User: Which surface of the target does this minibinder cover? The target is an Activator of Hsp90 ATPase homologue 1/2-like C-terminal domain-containing protein from Actinomycetes.

Target: MTTTETTAQTIRIAIRATPERVWQALTDGDVTPSYYLGFEAHYDDLTPGAPYSYTAGGGDMITGEVLEADAGRQLRSTFNGHWDPAVAELPESVVTFGIQDPFMPMPGVTVLTCRHEGLPDTEIAHHLEIGWVSILSGLKTLLETGQPMSGPRA

Starting binder: LTEKEAYKIAKKVAREYAKKNGIKETIFAAHPFGAQYQVYYFKEFKKSGAKDFEKFLKEQLFN

The predicted pose of the binder on its target:
Amino acid sequence: MTTTETTAQTIRIAIRATPERVWQALTDGDVTPSYYLGFEAHYDDLTPGAPYSYTAGGGDMITGEVLEADAGRQLRSTFNGHWDPAVAELPESVVTFGIQDPFMPMPGVTVLTCRHEGLPDTEIAHHLEIGWVSILSGLKTLLETGQPMSGPRA
Amino acid sequence: LTEKEAYKIAKKVAREYAKKNGIKETIFAAHPFGAQYQVYYFKEFKKSGAKDFEKFLKEQLFN
Repeated sequence: MTTTETTAQTIRIAIRATPERVWQALTDGDVTPSYYLGFEAHYDDLTPGAPYSYTAGGGDMITGEVLEADAGRQLRSTFNGHWDPAVAELPESVVTFGIQDPFMPMPGVTVLTCRHEGLPDTEIAHHLEIGWVSILSGLKTLLETGQPMSGPRA
Repeated sequence: LTEKEAYKIAKKVAREYAKKNGIKETIFAAHPFGAQYQVYYFKEFKKSGAKDFEKFLKEQLFN
């Protein structure tokens, strides 16, 4: 019997920022802690097959490999979470960040889609979506205002 | 206090907060509260001159 994944999570937002600025914020570990739940991104090599990680607290929180990195357009990678044993038991999944122009012309606006697929239909996996909502909301706030959505300065 | 120790303390306090507020273990597990609370409060702790990070965090979260 195959263990076909039956769920995918898709969250889409509009950001007043350039595609290049969105790409930088997605891939630059100096930026990610300000919106990505405190995680520092490590993309030392943005080529298919290259390993990546997000770290916090002196340890790996997410690990995987880059599947596709088309600067300013799409970042696709495998996803393995480690911040809790219940998350670590989930099968490897795939996250795709798509950077697009708005469907209708909106000068200065970029659309960012986060699609997380390959997740089992479990309560733990469904709760990951709340994390993506926080991450994307935080990214939008950071890029539009220059300040984190939440943190010590609030 | 090392980054690893601060993370462990932050996760412990976050779990206590989650229990007190009726947050299910599956919700707590799905979210990396340890990293999040460390980022939010560890810099403030160091700036404050406080000596006990766990006590500092509890004062921020429970009162």

Expert: It covers a patch of helices and glycine-rich loops, where hydrophobic and aromatic side chains lie alongside acidic ones. The structures are computed rather than measured, as is every verdict on whether a substitution strengthens, weakens or maintains binding.

User: What does p.Glu3Thr/p.Arg15Tyr/p.Ile27Val/p.Ala35Phe do to the binder?

Expert: The design ranks lower than the start. Originally, binder Ile27 rests on target His127 and binder Ala35 on target Phe39, while Glu3 and Arg15 only graze the surface. Phenylalanine may crowd position 35, but the variant cannot be placed reliably, so its contacts are unknown.

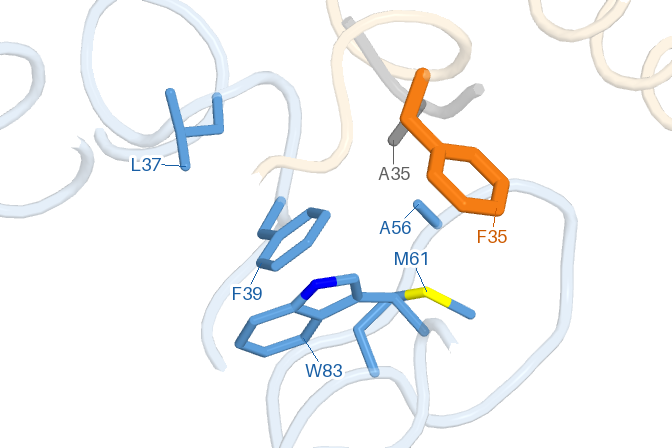
Binder p.Ala35Phe near target Phe39, Ala56 and Met61, with the old side chain gray, the new one orange and target residues blue. Here and below, any dashes link polar atoms that lie close in one sampled model; only those that persist from model to model count as bonds in the text.

User: And p.Ala29Leu/p.His31Phe?

Expert: It underperforms the start by a wide margin in silico. Binder Ala29, in helix 2, originally hydrogen-bonds through its backbone to target Trp83, and His31, in the following loop, meets target Ile130. Added bulk may disturb this close approach, but there is no dependable model of the variant, and neither substitution can be singled out.

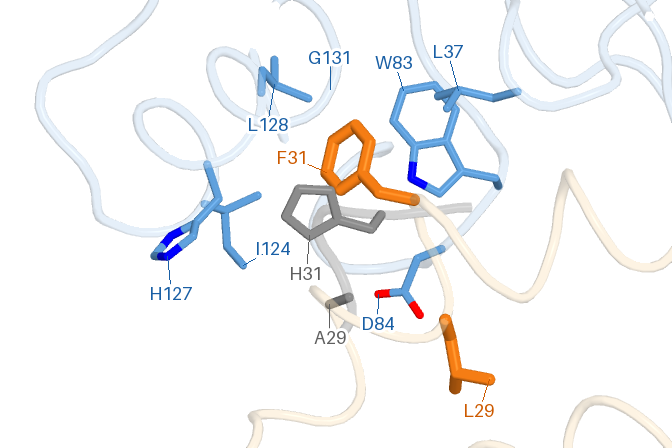
Binder p.Ala29Leu/p.His31Phe near target Leu37, Trp83, Asp84 and His127.

User: How does p.Tyr7Thr/p.Ile27Ser fare?

Expert: It is expected to be a much weaker binder than the start. Tyr7, in binder helix 1, covers target Gly57 and Met61, and binder Ile27 leans on target His127. Small polar replacements probably give up that packing, although the new arrangement is uncertain.

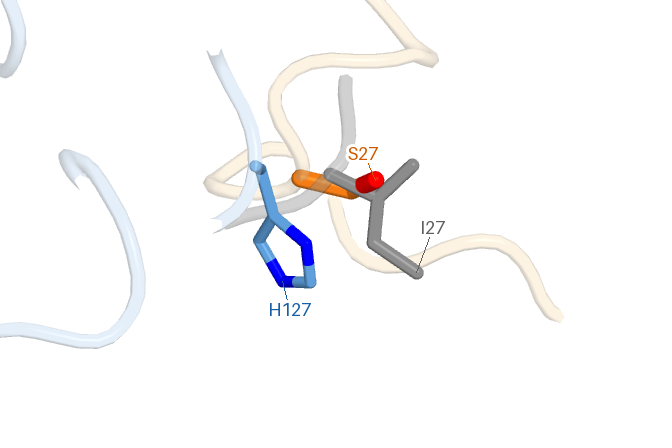
Binder p.Ile27Ser beside target His127, with the variant laid onto the earlier design's pose.

User: What about p.Thr26Tyr/p.Glu44Tyr?

Expert: This ranks far lower, so the start remains the best design so far. Binder Thr26 hydrogen-bonds to target Glu123 and sits against Ile124, while binder Glu44 lies on target Pro152. A long aromatic side chain probably cannot reproduce threonine's short-range bond, but no trustworthy pose is available to check.

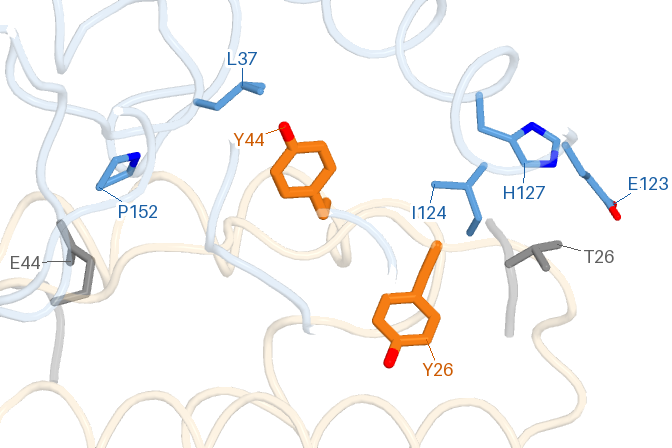
Binder p.Thr26Tyr/p.Glu44Tyr superimposed on the earlier pose, near target Glu123, Ile124 and Pro152.

User: What happens with p.Val39His/p.Tyr40Ile?

Expert: The pair is predicted to stabilize the complex and is carried forward. In binder helix 3, Val39 touches only target Gly38; histidine keeps that contact, reaches Pro33 and hydrogen-bonds to its backbone. Binder Ile40 meets target Gly151 and Pro152, where tyrosine meets Ser150 and Gly151. Giving a backbone carbonyl a donor plausibly helps, though both substitutions arrive together.

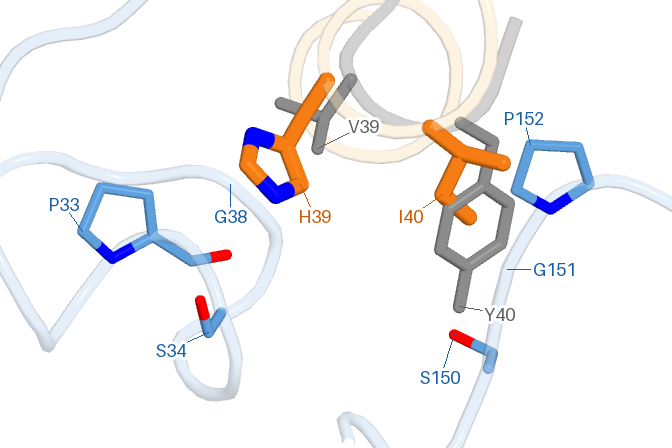
Binder p.Val39His/p.Tyr40Ile near target Pro33, Gly38, Gly151 and Pro152.

User: And p.His31Phe/p.Tyr37Ile on top of that?

Expert: It ranks higher and becomes the best design so far. Binder His31 touches target Ile130 and hydrogen-bonds to the backbone of His127. Phenylalanine trades that bond for broader contact with target Leu37, Ile130, Gly131 and Ser134, suggesting that this patch prefers a nonpolar ring. Binder position 37 has no lasting contact either way, while Lys4 gains one with target Gly58. The earlier setback with Phe31 may therefore reflect Leu29 or the different background.

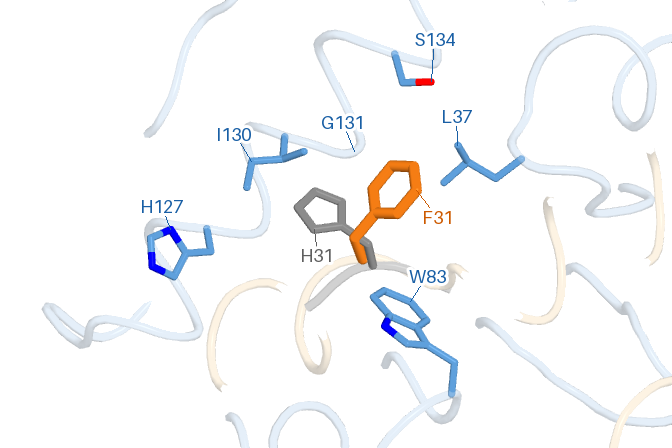
Binder p.His31Phe among target Leu37, Ile130, Gly131 and Ser134.

User: How about p.Phe31His/p.Gln38Lys/p.His39Ala/p.Ile40Tyr?

Expert: It underperforms the best design so far in silico. Binder His31 retains only target Leu37, and Ala39 cannot supply the bond to target Pro33. Binder position 38 stays marginal, and Tyr40 loses target Pro152. Thinner packing and the missing bond probably both contribute.

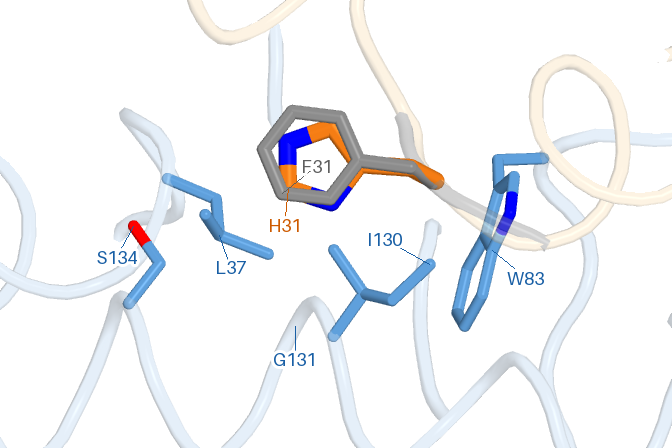
Binder p.Phe31His near target Leu37, Trp83 and Ile130.

User: What does p.Thr26Asn/p.His39Gln give?

Expert: A weaker binder is expected. Binder Thr26 here hydrogen-bonds to target Glu123 and His127; asparagine keeps only the Glu123 bond and leaves Ile124. Binder Gln39 stays against target Pro33 and Gly38 without the backbone bond, and binder Lys24 loses its salt bridge to Glu123. Polarity alone seems insufficient without matching geometry.

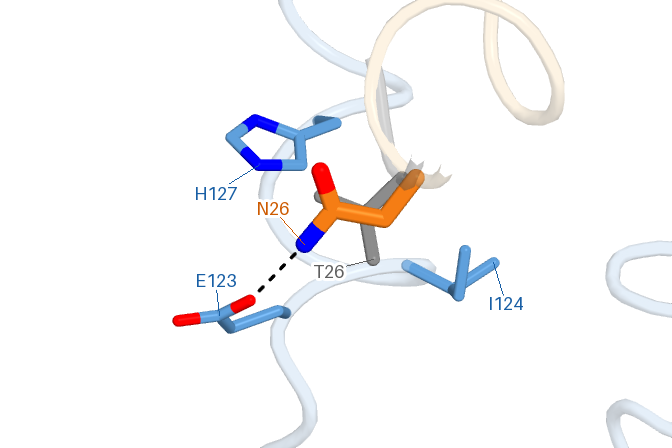
Binder p.Thr26Asn beside target Glu123, Ile124 and His127.

User: And p.Lys4Ser/p.Ala30Met?

Expert: These are predicted to destabilize the complex severely. Binder Ala30 nestles against target His127 and Leu128, its backbone bonded to Trp83. Methionine also reaches target Ala86, Val87 and Ile124, but the Trp83 bond disappears, as does binder Thr26's bond to Glu123. Binder Ser4 lets go of target Gly58. The larger side chain may wedge helix 2 out of position despite touching more surface.

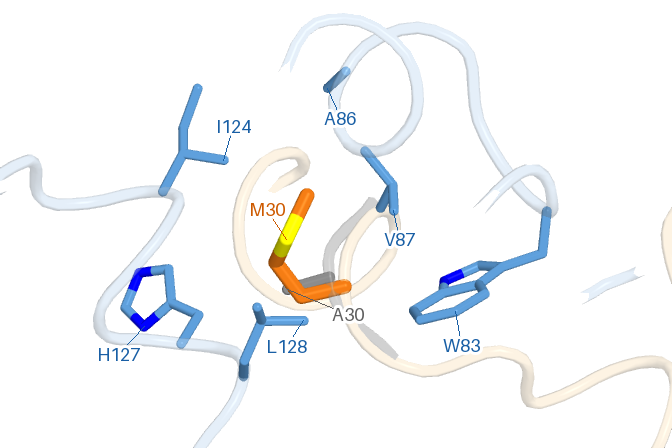
Binder p.Ala30Met among target Trp83, Ala86, Val87, Ile124 and Leu128.

User: How does p.Glu3Asp/p.Gly34Ala/p.Gln36Leu/p.Gln60Glu do?

Expert: It outperforms the best design so far in silico, and all four substitutions are kept. Binder Leu36 settles against target Leu37, which glutamine only skims. Binder Asp3 draws back from target Gly57, Lys4 loses target Gly58, and positions 34 and 60 have no persistent contact. The leucine pairing may help, and alanine may steady helix 3 better than glycine, but neither effect is isolated.

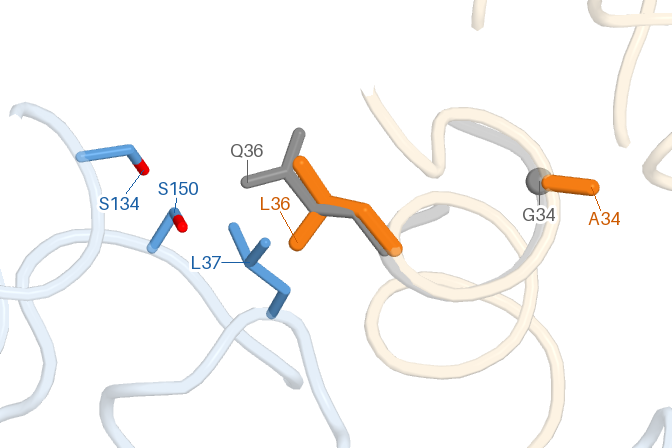
Binder p.Gly34Ala/p.Gln36Leu near target Leu37, Ser134 and Ser150.

User: What about p.Asp3Arg/p.Ile27Leu/p.Ala35Gln/p.His39Leu?

Expert: That design ranks far lower. Binder Leu39 has no side-chain donor for target Pro33 and merely brushes that region, while Leu27 keeps target His127 but loses Ile130. Binder Gln35 still meets target Phe39, and Arg3 stays peripheral. Binder Tyr7 and Leu36 also lose target Met61 and Leu37 respectively, suggesting a wider loosening.

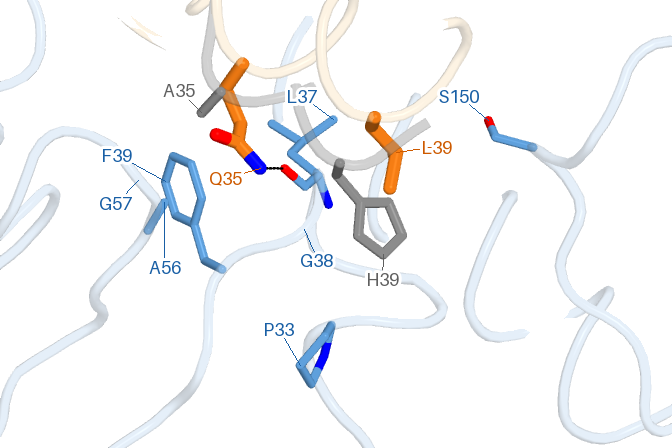
Binder p.Ala35Gln/p.His39Leu near target Pro33, Leu37, Gly38 and Phe39.

User: And p.Ala35Phe/p.His39Ile?

Expert: It is expected to be a far weaker binder. Binder Phe35 extends beyond target Phe39 to Ala56 and Met61, while binder Tyr7 loses Gly57 and Met61, as though the rings compete for space. Binder Ile39 keeps only target Gly38 and forfeits the Pro33 bond. Either substitution could be costly.

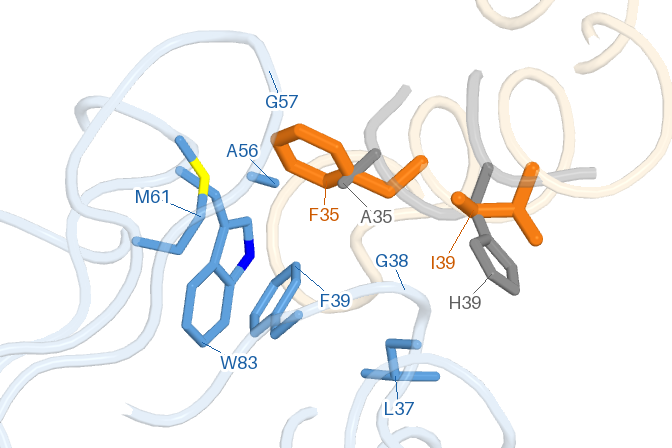
Binder p.Ala35Phe/p.His39Ile near target Gly38, Phe39, Ala56 and Met61.

User: What comes of p.His39Val/p.Ile40Tyr?

Expert: In silico, it greatly underperforms the best design so far. Restoring these starting residues removes binder position 39's hold on target Pro33 and Pro152, while Tyr40 adds target Ser150 to Gly151. That extra contact apparently cannot compensate, in line with the earlier gain from the opposite change.

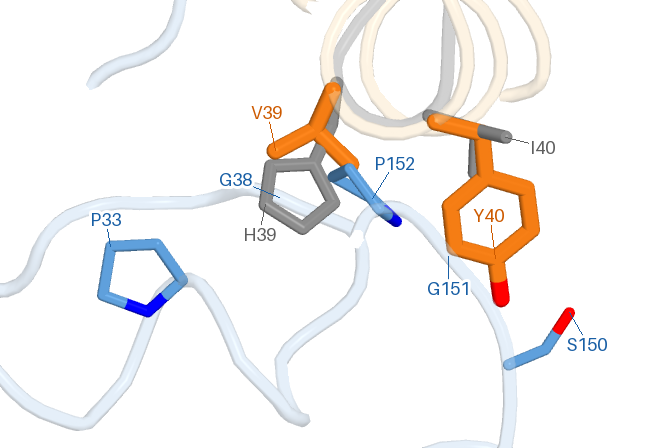
Binder p.His39Val/p.Ile40Tyr near target Pro33, Gly38, Ser150 and Pro152.

User: How about p.Tyr7Ser/p.Ala35Val?

Expert: It is predicted to destabilize the complex. Serine gives up binder Tyr7's contacts with target Gly57, Gly58 and Met61, while Val35 still touches target Phe39. Binder Thr26 also loses its bond to target Glu123. A broad ring probably suits the exposed glycine backbone, though valine may share the blame.

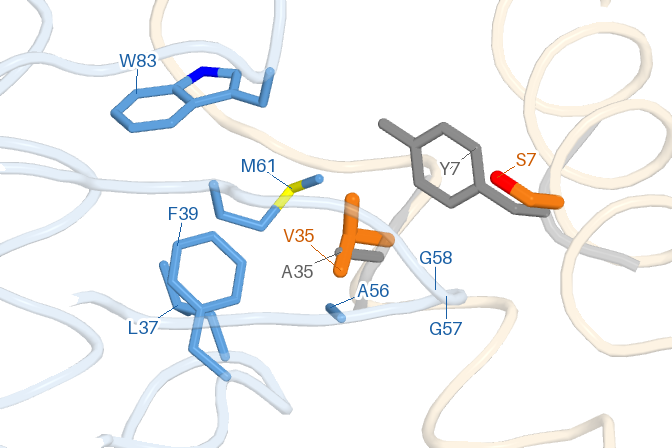
Binder p.Tyr7Ser/p.Ala35Val near target Phe39, Gly57, Gly58 and Met61.

User: And p.Asp3His/p.Lys43Met?

Expert: The design ranks about level with the best design so far and is not adopted. Binder position 3 grazes target Gly57 with either side chain, and Met43 drops lysine's faint contact with target Pro152. These rim positions appear to contribute little.

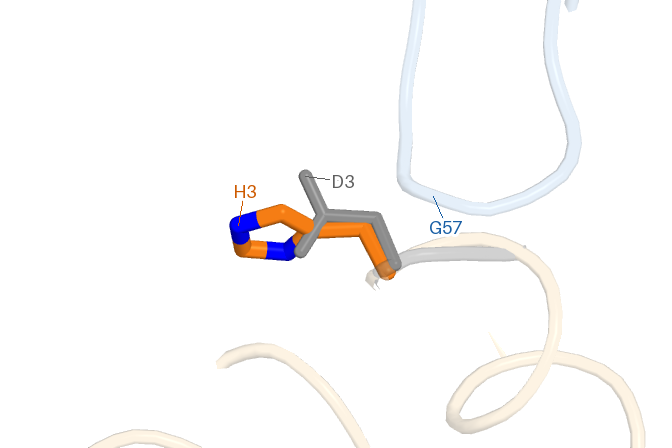
Binder p.Asp3His beside target Gly57.

User: What does p.Arg15Lys/p.Ala29Lys/p.His39Arg/p.Ile40Tyr do?

Expert: It ranks lower. Binder Lys29 keeps the backbone bond to target Trp83 and adds contacts with Ala86 and Ile124. Binder Arg39 preserves the bond to target Pro33 but loses Pro152, which Tyr40 picks up along with Ser150. Binder position 15 remains unengaged. The contacts do not clearly explain the decline.

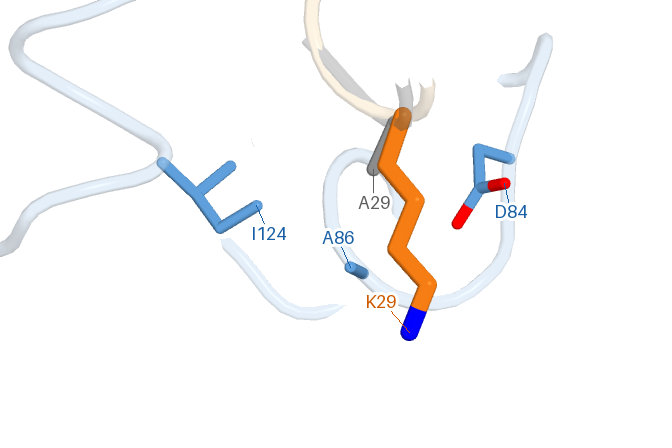
Binder p.Ala29Lys near target Asp84, Ala86 and Ile124.

User: Which design is best overall?

Expert: The one carrying p.Glu3Asp/p.His31Phe/p.Gly34Ala/p.Gln36Leu/p.Tyr37Ile/p.Val39His/p.Tyr40Ile/p.Gln60Glu. It ranks far higher than the start, and its interface is predicted with confidence.

Final binder: LTDKEAYKIAKKVAREYAKKNGIKETIFAAFPFAALIQHIYFKEFKKSGAKDFEKFLKEELFN

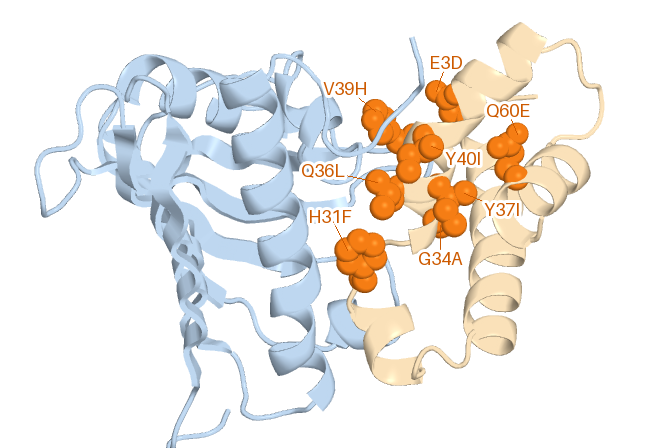
The whole final complex, with the target pale blue, the binder pale orange and side chains that differ from the start as orange spheres.

User: So what does this target want from a binder?

Expert: The predictions favor a close-fitting, largely nonpolar center: binder Phe31 against target Leu37, Ile130 and Gly131, binder Pro32 against Leu37, Phe39 and Trp83, and binder Leu36 against Leu37. They favor alanine at binder positions 29 and 30, whose backbones bond to target Trp83, and at 35, facing target Phe39.

Around that center, they favor binder Tyr7's ring over target Gly57, Gly58 and Met61, and branched Ile27 on target His127 and Ile130. The polar anchors are binder Thr26, bonded to target Glu123 and His127, binder Lys24, paired with Glu123, and binder His39, bonded to the backbone of target Pro33, with Ile40 beside it on target Gly151.

The predictions argue against enlarging binder positions 29, 30 or 35, shrinking Tyr7, or replacing Thr26, Ile27 or His39, even with similar residues. Since every design combines substitutions, each preference is an inference, but the pattern favors added packing that leaves the bonds to target Pro33, Trp83 and Glu123 intact.